The target is an HD-GYP domain-containing protein from Bacillales.

Target sequence: MKYLMYKSPATYRHCVRVALLAEIFAPHLPISDNEKEAFIRGSFLHDVGKVRVPNEILHKKGRLSEWEWSILRRHPQYGEEILINHSFYDVNILQLVRYHHERYDGAGYPDGLMGDQIPIFARACSIIDAFDSMLSSRPYRMPLTKEQAYTELQKNNDLQFDGSLVDLFLNIPDEEMGLYFSCMKSKAK

Starting nanobody, numbered sequentially along the chain: QLQLVESGGGLVQAGGSMRLSCAASGFTIGNLTGWHRQAPGKQRELVAKIISGDTYYDDSVKGRFTISRDNTKNTVYLQMNSLKVEDTAVYYCAAEDGDDDSALSYWGQGTQVTVSS

The two are predicted to dock like this:
């Protein structure tokens, strides 16, 4: 992650925020207490493979070509390789990193897994990843409000996302979300 | 505002053809885009997708439907040939935002396709 911070500070900060969401979400997931730390750590590492994406692709301010996109969509596999090469052998973390762009409807990548074929860590991570992205400042549009982001997640129930996990996320009390929203406010300044 | 607008739906006789269009405004369609459909009383299902230039089709439409895109018009198409009554559904386009790697998909409001016998 040190290289990712230098290469793309915005991507690194996104990973930090997604890890904070993972810490908030983990107690609400149907996972064991032993798995909660692994989910949080995996969520922090989910985009580590972007260190292998060329800067001209990663920072491009326009439409990627099909070839450039084919490189960018390999970052889950690059991340898995990086973790294996650094002796990270937690299968749940490796699966989160590899599969966090799989879609519950089978339209995702890298393997096109569908429904419950997608490991639960990856299914949960995809929700919090999308939520942070919707609330974040972007070059071409305004961030969504919290309520708008919840609505977009619900529109994708059992399509892009596992609807049962979306329901769990949406039922997290607002007071538990406070540290995350404080982090978002400090970025706006 | 970010939106996808489907068009081209309507009533068609079995064996006929129809072309659906989906235009994006407020964002550039990324490398993952596709068409889904929802028949009455059924769950929405993937019909066809494009990912990084590669196409995928559900077995029920393979050989009859063709997905394509026109990047200059920021538009996705579904050419439907040899239509069957079973193809009757609301058809929705979906597209990733190509200006962001968040993988969030946006959906159109849907267009009705009715195939009469």
């Amino acid at each position: 992650m040190k290289y990712l911070m230098y290469k793309s500070p915005a991507t690194y900060r996104h990973c930090v925020r997604v890890a904070l969401l993972a810490e908030i979400f983990a107690p609400h997931l149907p996972i064991s207490d032993n798995e909660k730390e692994a989910f949080i750590r995996g969520s922090f590492l989910h985009d580590v493979g972007k260190v292998r994406v060329p800067n001209e692709i990663l920072h491009k301010k326009g439409r990627l070509s099909e070839w450039e996109w084919s490189i960018l969509r390999r970052h889950p596999q690059y991340g898995e390789e990086i973790l294996i090469n650094h002796s990270f052998y937690d299968v749940n973390i490796l699966q989160l990193v590899r599969y966090h762009h799989e879609r519950y409807d089978g339209a995702g990548y890298p393997d096109g897994l569908m429904g419950d074929q997608i490991p639960i860590f990856a299914r949960a991570c995809s929700i919090i990843d999308a939520f942070d992205s919707m609330l974040s400042s972007r070059p071409y549009r305004m961030p969504l409000t919290k309520e708008q982001a919840y609505t977009e997640l619900q529109k994708n129930n059992d399509l892009q996302f596992d609807g049962s996990l979306v329901d769990l996320f949406l039922n997290i009390p607002d007071e538990e979300m406070g540290l995350y929203f404080s982090c978002m406010k400090s970025k706006a300044k | 505002q970010l939106q996808l607008v489907e068009s081209g739906g309507g009533l068609v006789q079995a064996g006929g053809s129809m072309r659906l269009s989906c235009a994006a405004s407020g964002f550039t369609i990324g490398n993952l885009t596709g068409w889904h459909r929802q028949a009455p009383g059924k769950q929405r299902e993937l019909v066809a997708k494009i990912i990084s230039g590669d196409t995928y089709y559900d077995d029920s439409v393979k050989g009859r439907f063709t997905i394509s895109r026109d990047n200059t018009k920021n538009t996705v198409y579904l050419q439907m040939n040899s239509l069957k009554v079973e193809d009757t559904a609301v058809y929705y386009c979906a597209a990733e935002d190509g200006d962001d790697d968040s993988a969030l998909s946006y959906w159109g409001q849907g267009t009705q396709v009715t195939v009469s016998s």

All structures and outcomes here are a model's predictions, plausible but unverified by measurement.

## Design 1: G53->H/A103->H

The binder's G53, in CDR2, grazes target E66, and A103, in CDR3, hydrogen-bonds through its backbone to target Q160. Predicted affinity declines from the starting design, which remains the incumbent. No reliable pose emerges. Either histidine may be too bulky, but their effects cannot be separated.

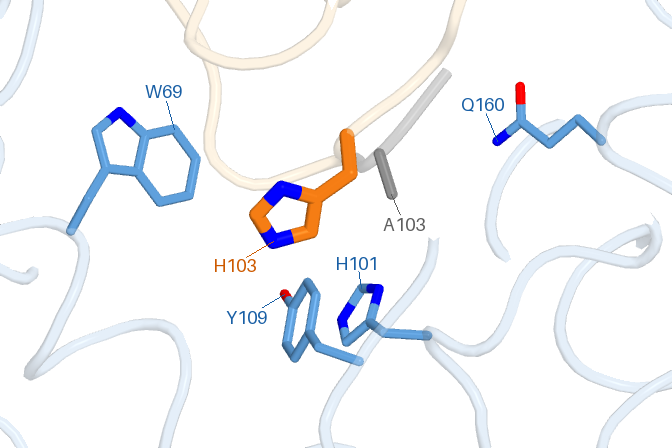
A103->H with target W69, H101, Y109 and Q160, showing the old side chain in gray, the new one in orange and target residues in blue. Dashes in these pictures mark polar contacts in a single prediction; some don't hold up in repeat predictions, and the text doesn't count them.

## Design 2: S105->T

In CDR3, S105 hydrogen-bonds to target R103 and, through its backbone, to target N156 and Q160. The computed verdict is beneficial, and this design becomes the incumbent.

Threonine keeps those bonds while the binder repositions. Binder L32 meets target R103, and binder N31, R44 and K49 lose interactions with target W69, L159 and A107, respectively. The contacts do not explain the gain, though the branched side chain may steady the backbone.

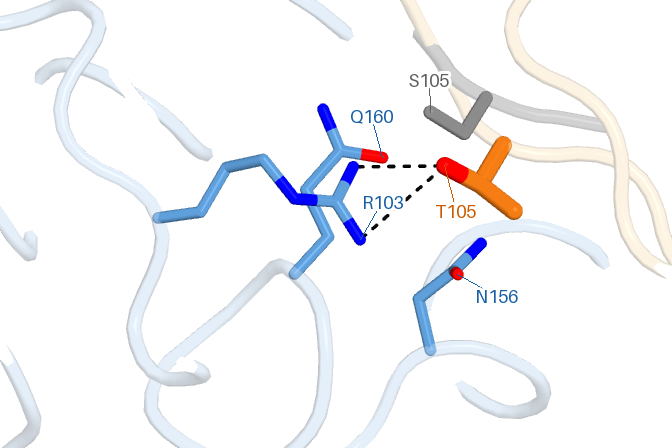
S105->T with target R103, N156 and Q160.

## Design 3: I29->W/A103->Y

In the incumbent, I29 of CDR1 has no lasting target contact, and the A103 backbone bonds to target Q160. Predicted binding decreases sharply, and the incumbent stays. The model cannot place this binder with confidence. Crowding at binder position 103 would fit Design 1 too, but the tryptophan could also be responsible.

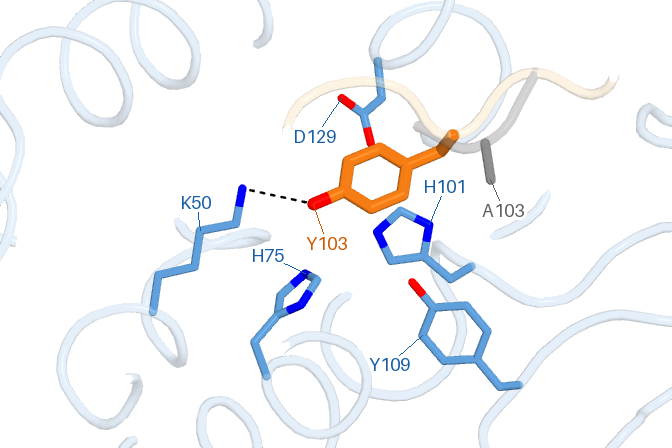
A103->Y with target K50, H75, H101, Y109 and D129.

## Design 4: D100->P

D100, in CDR3, forms a salt bridge with target R138. In the modelled complex the mutation reduces affinity, so aspartate is kept.

Proline rests against target L72 in an altered pose, and binder N31, N71 and D99 pick up contacts with target W69, R63 and R138, respectively. These apparently cannot make up for the lost charge pair, and proline may also distort the loop.

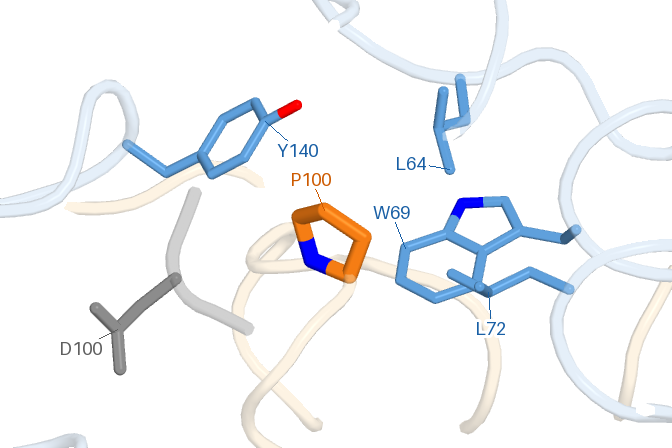
D100->P with target L64, W69, L72 and Y140, the old binder overlaid on the new pose.

## Design 5: A103->G

This mutation removes the methyl group of binder A103, whose backbone bonds to target Q160. The binder is expected to show about the same affinity as the incumbent, which is retained. Glycine makes the same backbone bond, suggesting that the methyl contributes little.

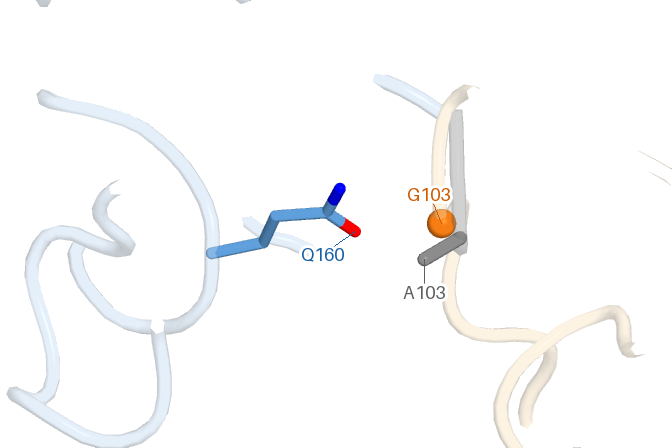
A103->G with target Q160.

## Design 6: L104->Y

L104, in CDR3, lies against target M134, E152 and F161. Predicted affinity falls far below the incumbent's, and leucine stays. There is no dependable pose to interpret, but a large, rigid ring with a hydroxyl may fit this partly hydrophobic pocket poorly.

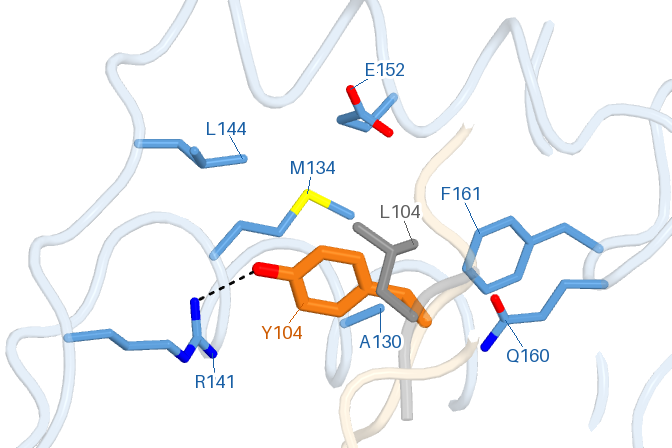
L104->Y with target residues including M134, E152 and F161.

## Design 7: D97->H

D97, in CDR3, pairs with the positive charge of target R141. The model judges the mutation strongly detrimental, and it is dropped. No trustworthy pose results. Histidine cannot supply a negative charge, so loss of the salt bridge is the likely cause.

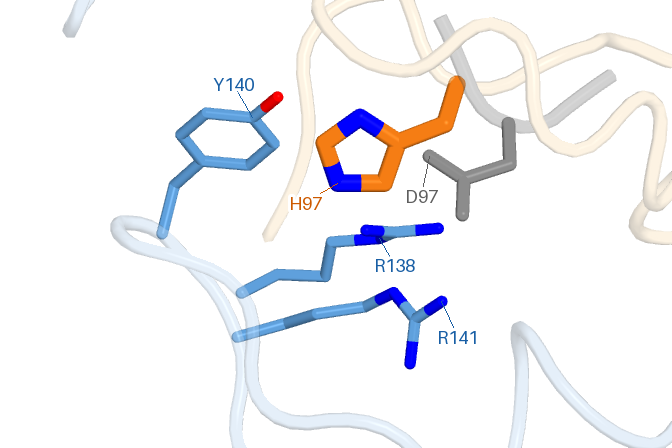
D97->H with target R138, Y140 and R141.

## Design 8: L104->F

Phenylalanine replaces the binder leucine that touches target M134, E152 and F161. Computed binding decreases, leaving the incumbent in place.

The ring keeps those neighbours and reaches target A130. Elsewhere, binder N31 regains target W69, and binder D101 no longer sits near the like charge of target D47. These seemingly helpful changes do not explain the decline. Taken with Design 6, it suggests that the pocket disfavors aromatic bulk, with or without a hydroxyl.

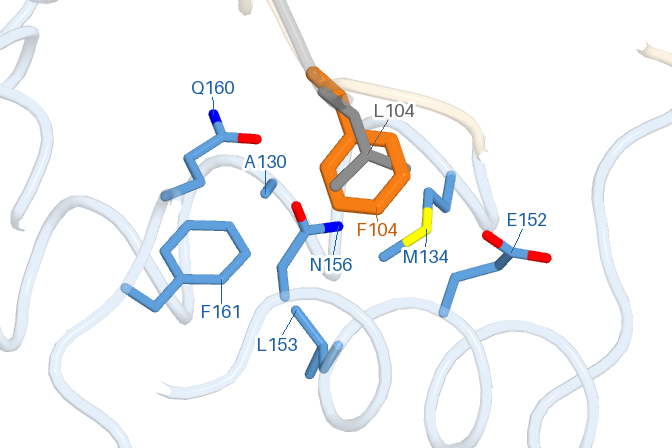
L104->F with target residues including A130, M134, E152 and F161.

## Design 9: A103->G/L104->P

Binder A103 makes the backbone bond to target Q160, and L104 contacts target M134, E152 and F161. In the modelled complex the pair enhances affinity, and both mutations enter the incumbent.

Proline still sits against target M134 and F161, while glycine only brushes target A130, S133 and Q160. Binder N31 and S52 gain contact with target W69, and binder D99 bonds to the backbone of target G62. Binder L32 leaves target A107, and binder D101 is no longer close to target D47.

Glycine alone is neutral in Design 5, so the gain probably comes from proline or from the pairing. Proline may fix the loop's shape while flexible glycine accommodates it.

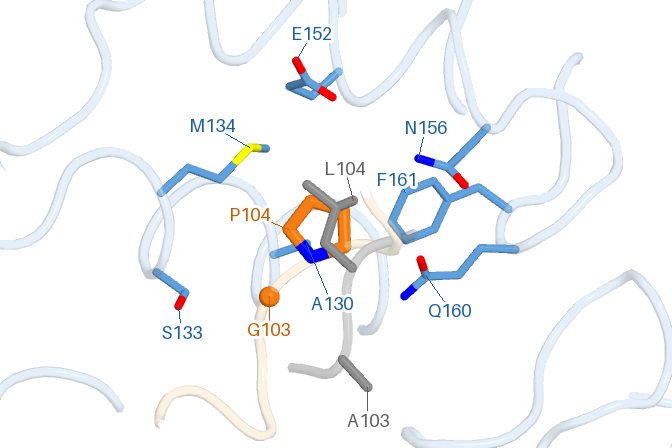
A103->G/L104->P with target residues including S133, M134, Q160 and F161.

## Design 10: L32->Q

L32, in CDR1, leans against target R103. After the mutation the binder is expected to gain affinity, and it becomes the incumbent.

Glutamine makes only glancing contact with target W69, while binder S52 gains contact with target E66. The contacts offer no clear explanation, although a polar side chain may suit this loosely engaged position better than leucine.

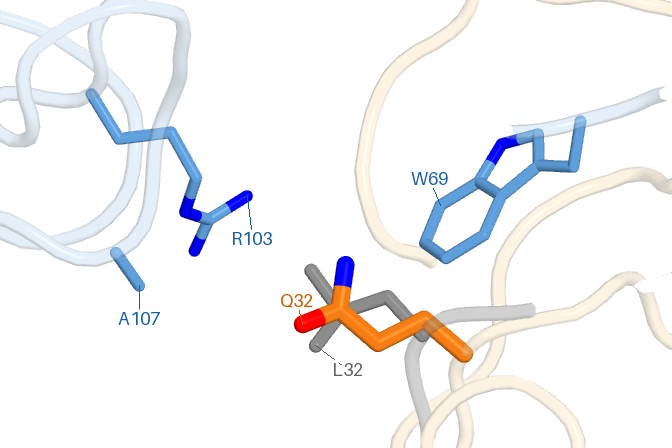
L32->Q with target W69, R103 and A107.

## Design 11: G103->Y/P104->L

Binder G103 skims target S133 and Q160, and P104 rests on target M134 and F161. Predicted affinity declines steeply from the incumbent, and neither mutation is kept.

Tyrosine reaches target W69, H101 and Y109, and leucine keeps proline's partners. However, binder N31 and D99 lose their bonds to the backbone of target L64 and G62, and binder I51 loses target W69. Tyrosine may displace neighbouring loops, or removing proline may loosen CDR3; this design cannot distinguish the two.

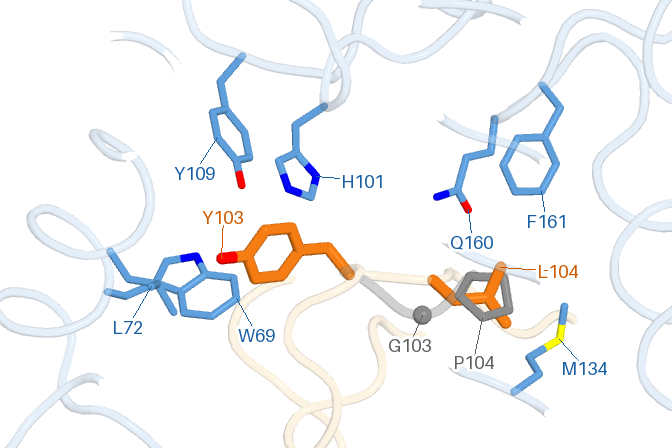
G103->Y/P104->L with target residues including W69, H101, Y109, M134 and F161.

## Design 12: T28->W/Y106->H

T28, in CDR1, has no consistent target partner, while Y106, in CDR3, lies against target E152. The computed verdict is strongly detrimental, and the incumbent stands.

Tryptophan meets target R63, but histidine hardly reaches target E152. Binder D101 gains interactions with target W69 and H101, and binder G103 with target Q160. The binder's N31, I51 and D99 lose the same contacts as in Design 11. That shared loss may matter more than the additions, though neither mutation can be singled out.

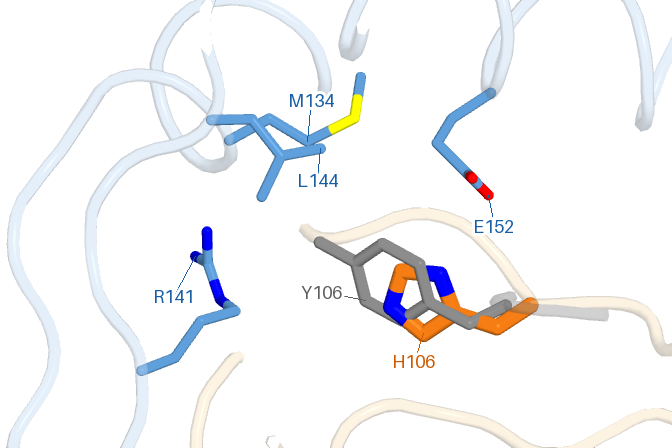
Y106->H with target M134, R141, L144 and E152.

## Design 13: P104->Y

Binder P104 contacts target M134 and F161, and tyrosine now enters beside a glycine. Predicted binding decreases, so proline remains.

Tyrosine touches target A130, M134, E152, N156 and F161, and hydrogen-bonds to E152 and N156. Binder S102 and G103 also gain backbone bonds. Yet binder D100 loses its bond to target S133 and its salt bridge with target R141, and binder D101 leaves target L72. Accommodating the ring probably pulls the acidic part of CDR3 out of position.

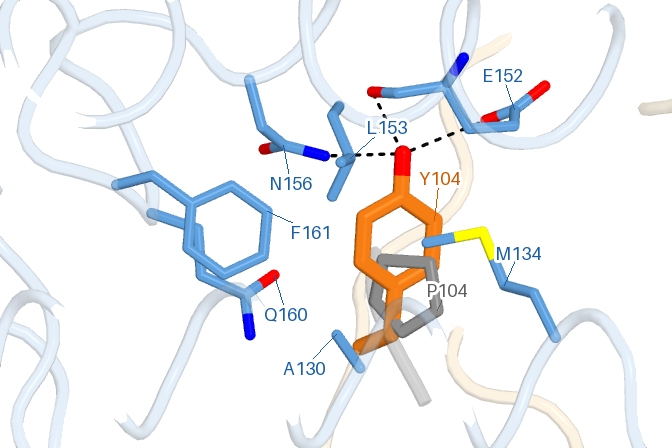
P104->Y with target residues including A130, M134, E152, N156 and F161.

## Design 14: N31->F/G103->S

N31, in CDR1, touches target R63 and W69 and bonds to the backbone of target L64; binder G103 grazes target S133 and Q160. In the modelled complex the pair greatly reduces affinity, and the incumbent is unchanged.

The binder settles differently, with phenylalanine on another patch, formed by target M134, R141, L144 and E152. Serine just reaches target R138, and binder I51 and S52 lose target W69 and E66. Losing asparagine's polar anchor may permit this move, but serine could also disturb a turn that needs glycine.

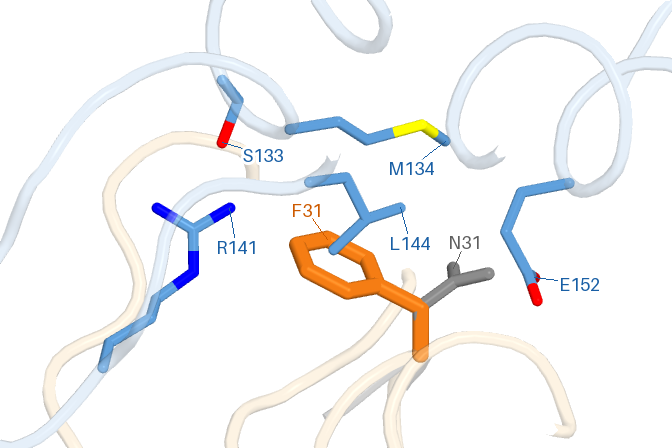
N31->F with target S133, M134, R141, L144 and E152, the old binder overlaid on the new pose.

## Design 15: Y106->F

This mutation removes the hydroxyl from binder Y106, which lies against target E152. Expected affinity is roughly at parity with the incumbent, which is retained. Phenylalanine keeps that contact, so the hydroxyl seems dispensable. Binder I51 loses target W69, suggesting that this loss alone does not explain the earlier large declines.

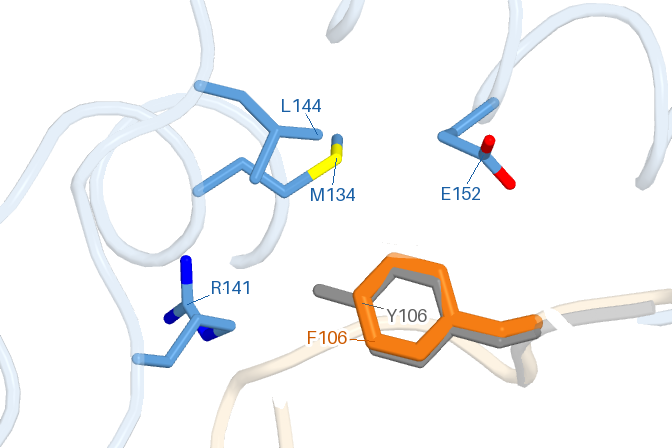
Y106->F with target M134, R141, L144 and E152.

## What the predictions favor

The best overall is Design 10, carrying L32->Q/A103->G/L104->P/S105->T, with far better predicted binding than the start and a confidently modelled interface.

Final sequence: QLQLVESGGGLVQAGGSMRLSCAASGFTIGNQTGWHRQAPGKQRELVAKIISGDTYYDDSVKGRFTISRDNTKNTVYLQMNSLKVEDTAVYYCAAEDGDDDSGPTYWGQGTQVTVSS

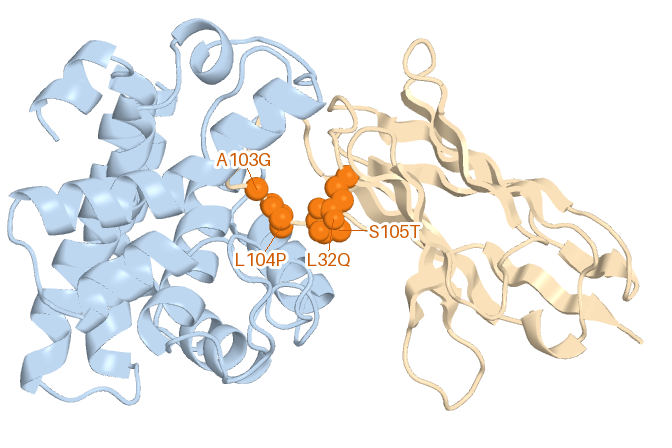
The final complex, with the target in pale blue, the binder in pale orange and side chains that differ from the start as orange spheres.

The predictions favor an acidic CDR3 facing the target's basic residues: binder D97 with target R141, D100 with target R138 and R141, and D101 with target K50. Further along the binder, they favor glycine at 103 followed by a compact proline against target M134 and F161. Threonine is preferred to serine at 105, where it bonds to target R103, N156 and Q160, and either tyrosine or phenylalanine serves at 106.

In CDR1, they favor glutamine over leucine at 32. The bonds from binder N31 and D99 to the backbone of target L64 and G62 also look worth preserving, although neither residue is mutated alone.

The predictions argue against removing the charge at binder 97 or 100, and against aromatic rings at 104, even when these add contacts. Anything larger than alanine at binder 103 is also suspect, though that evidence comes entirely from paired mutations.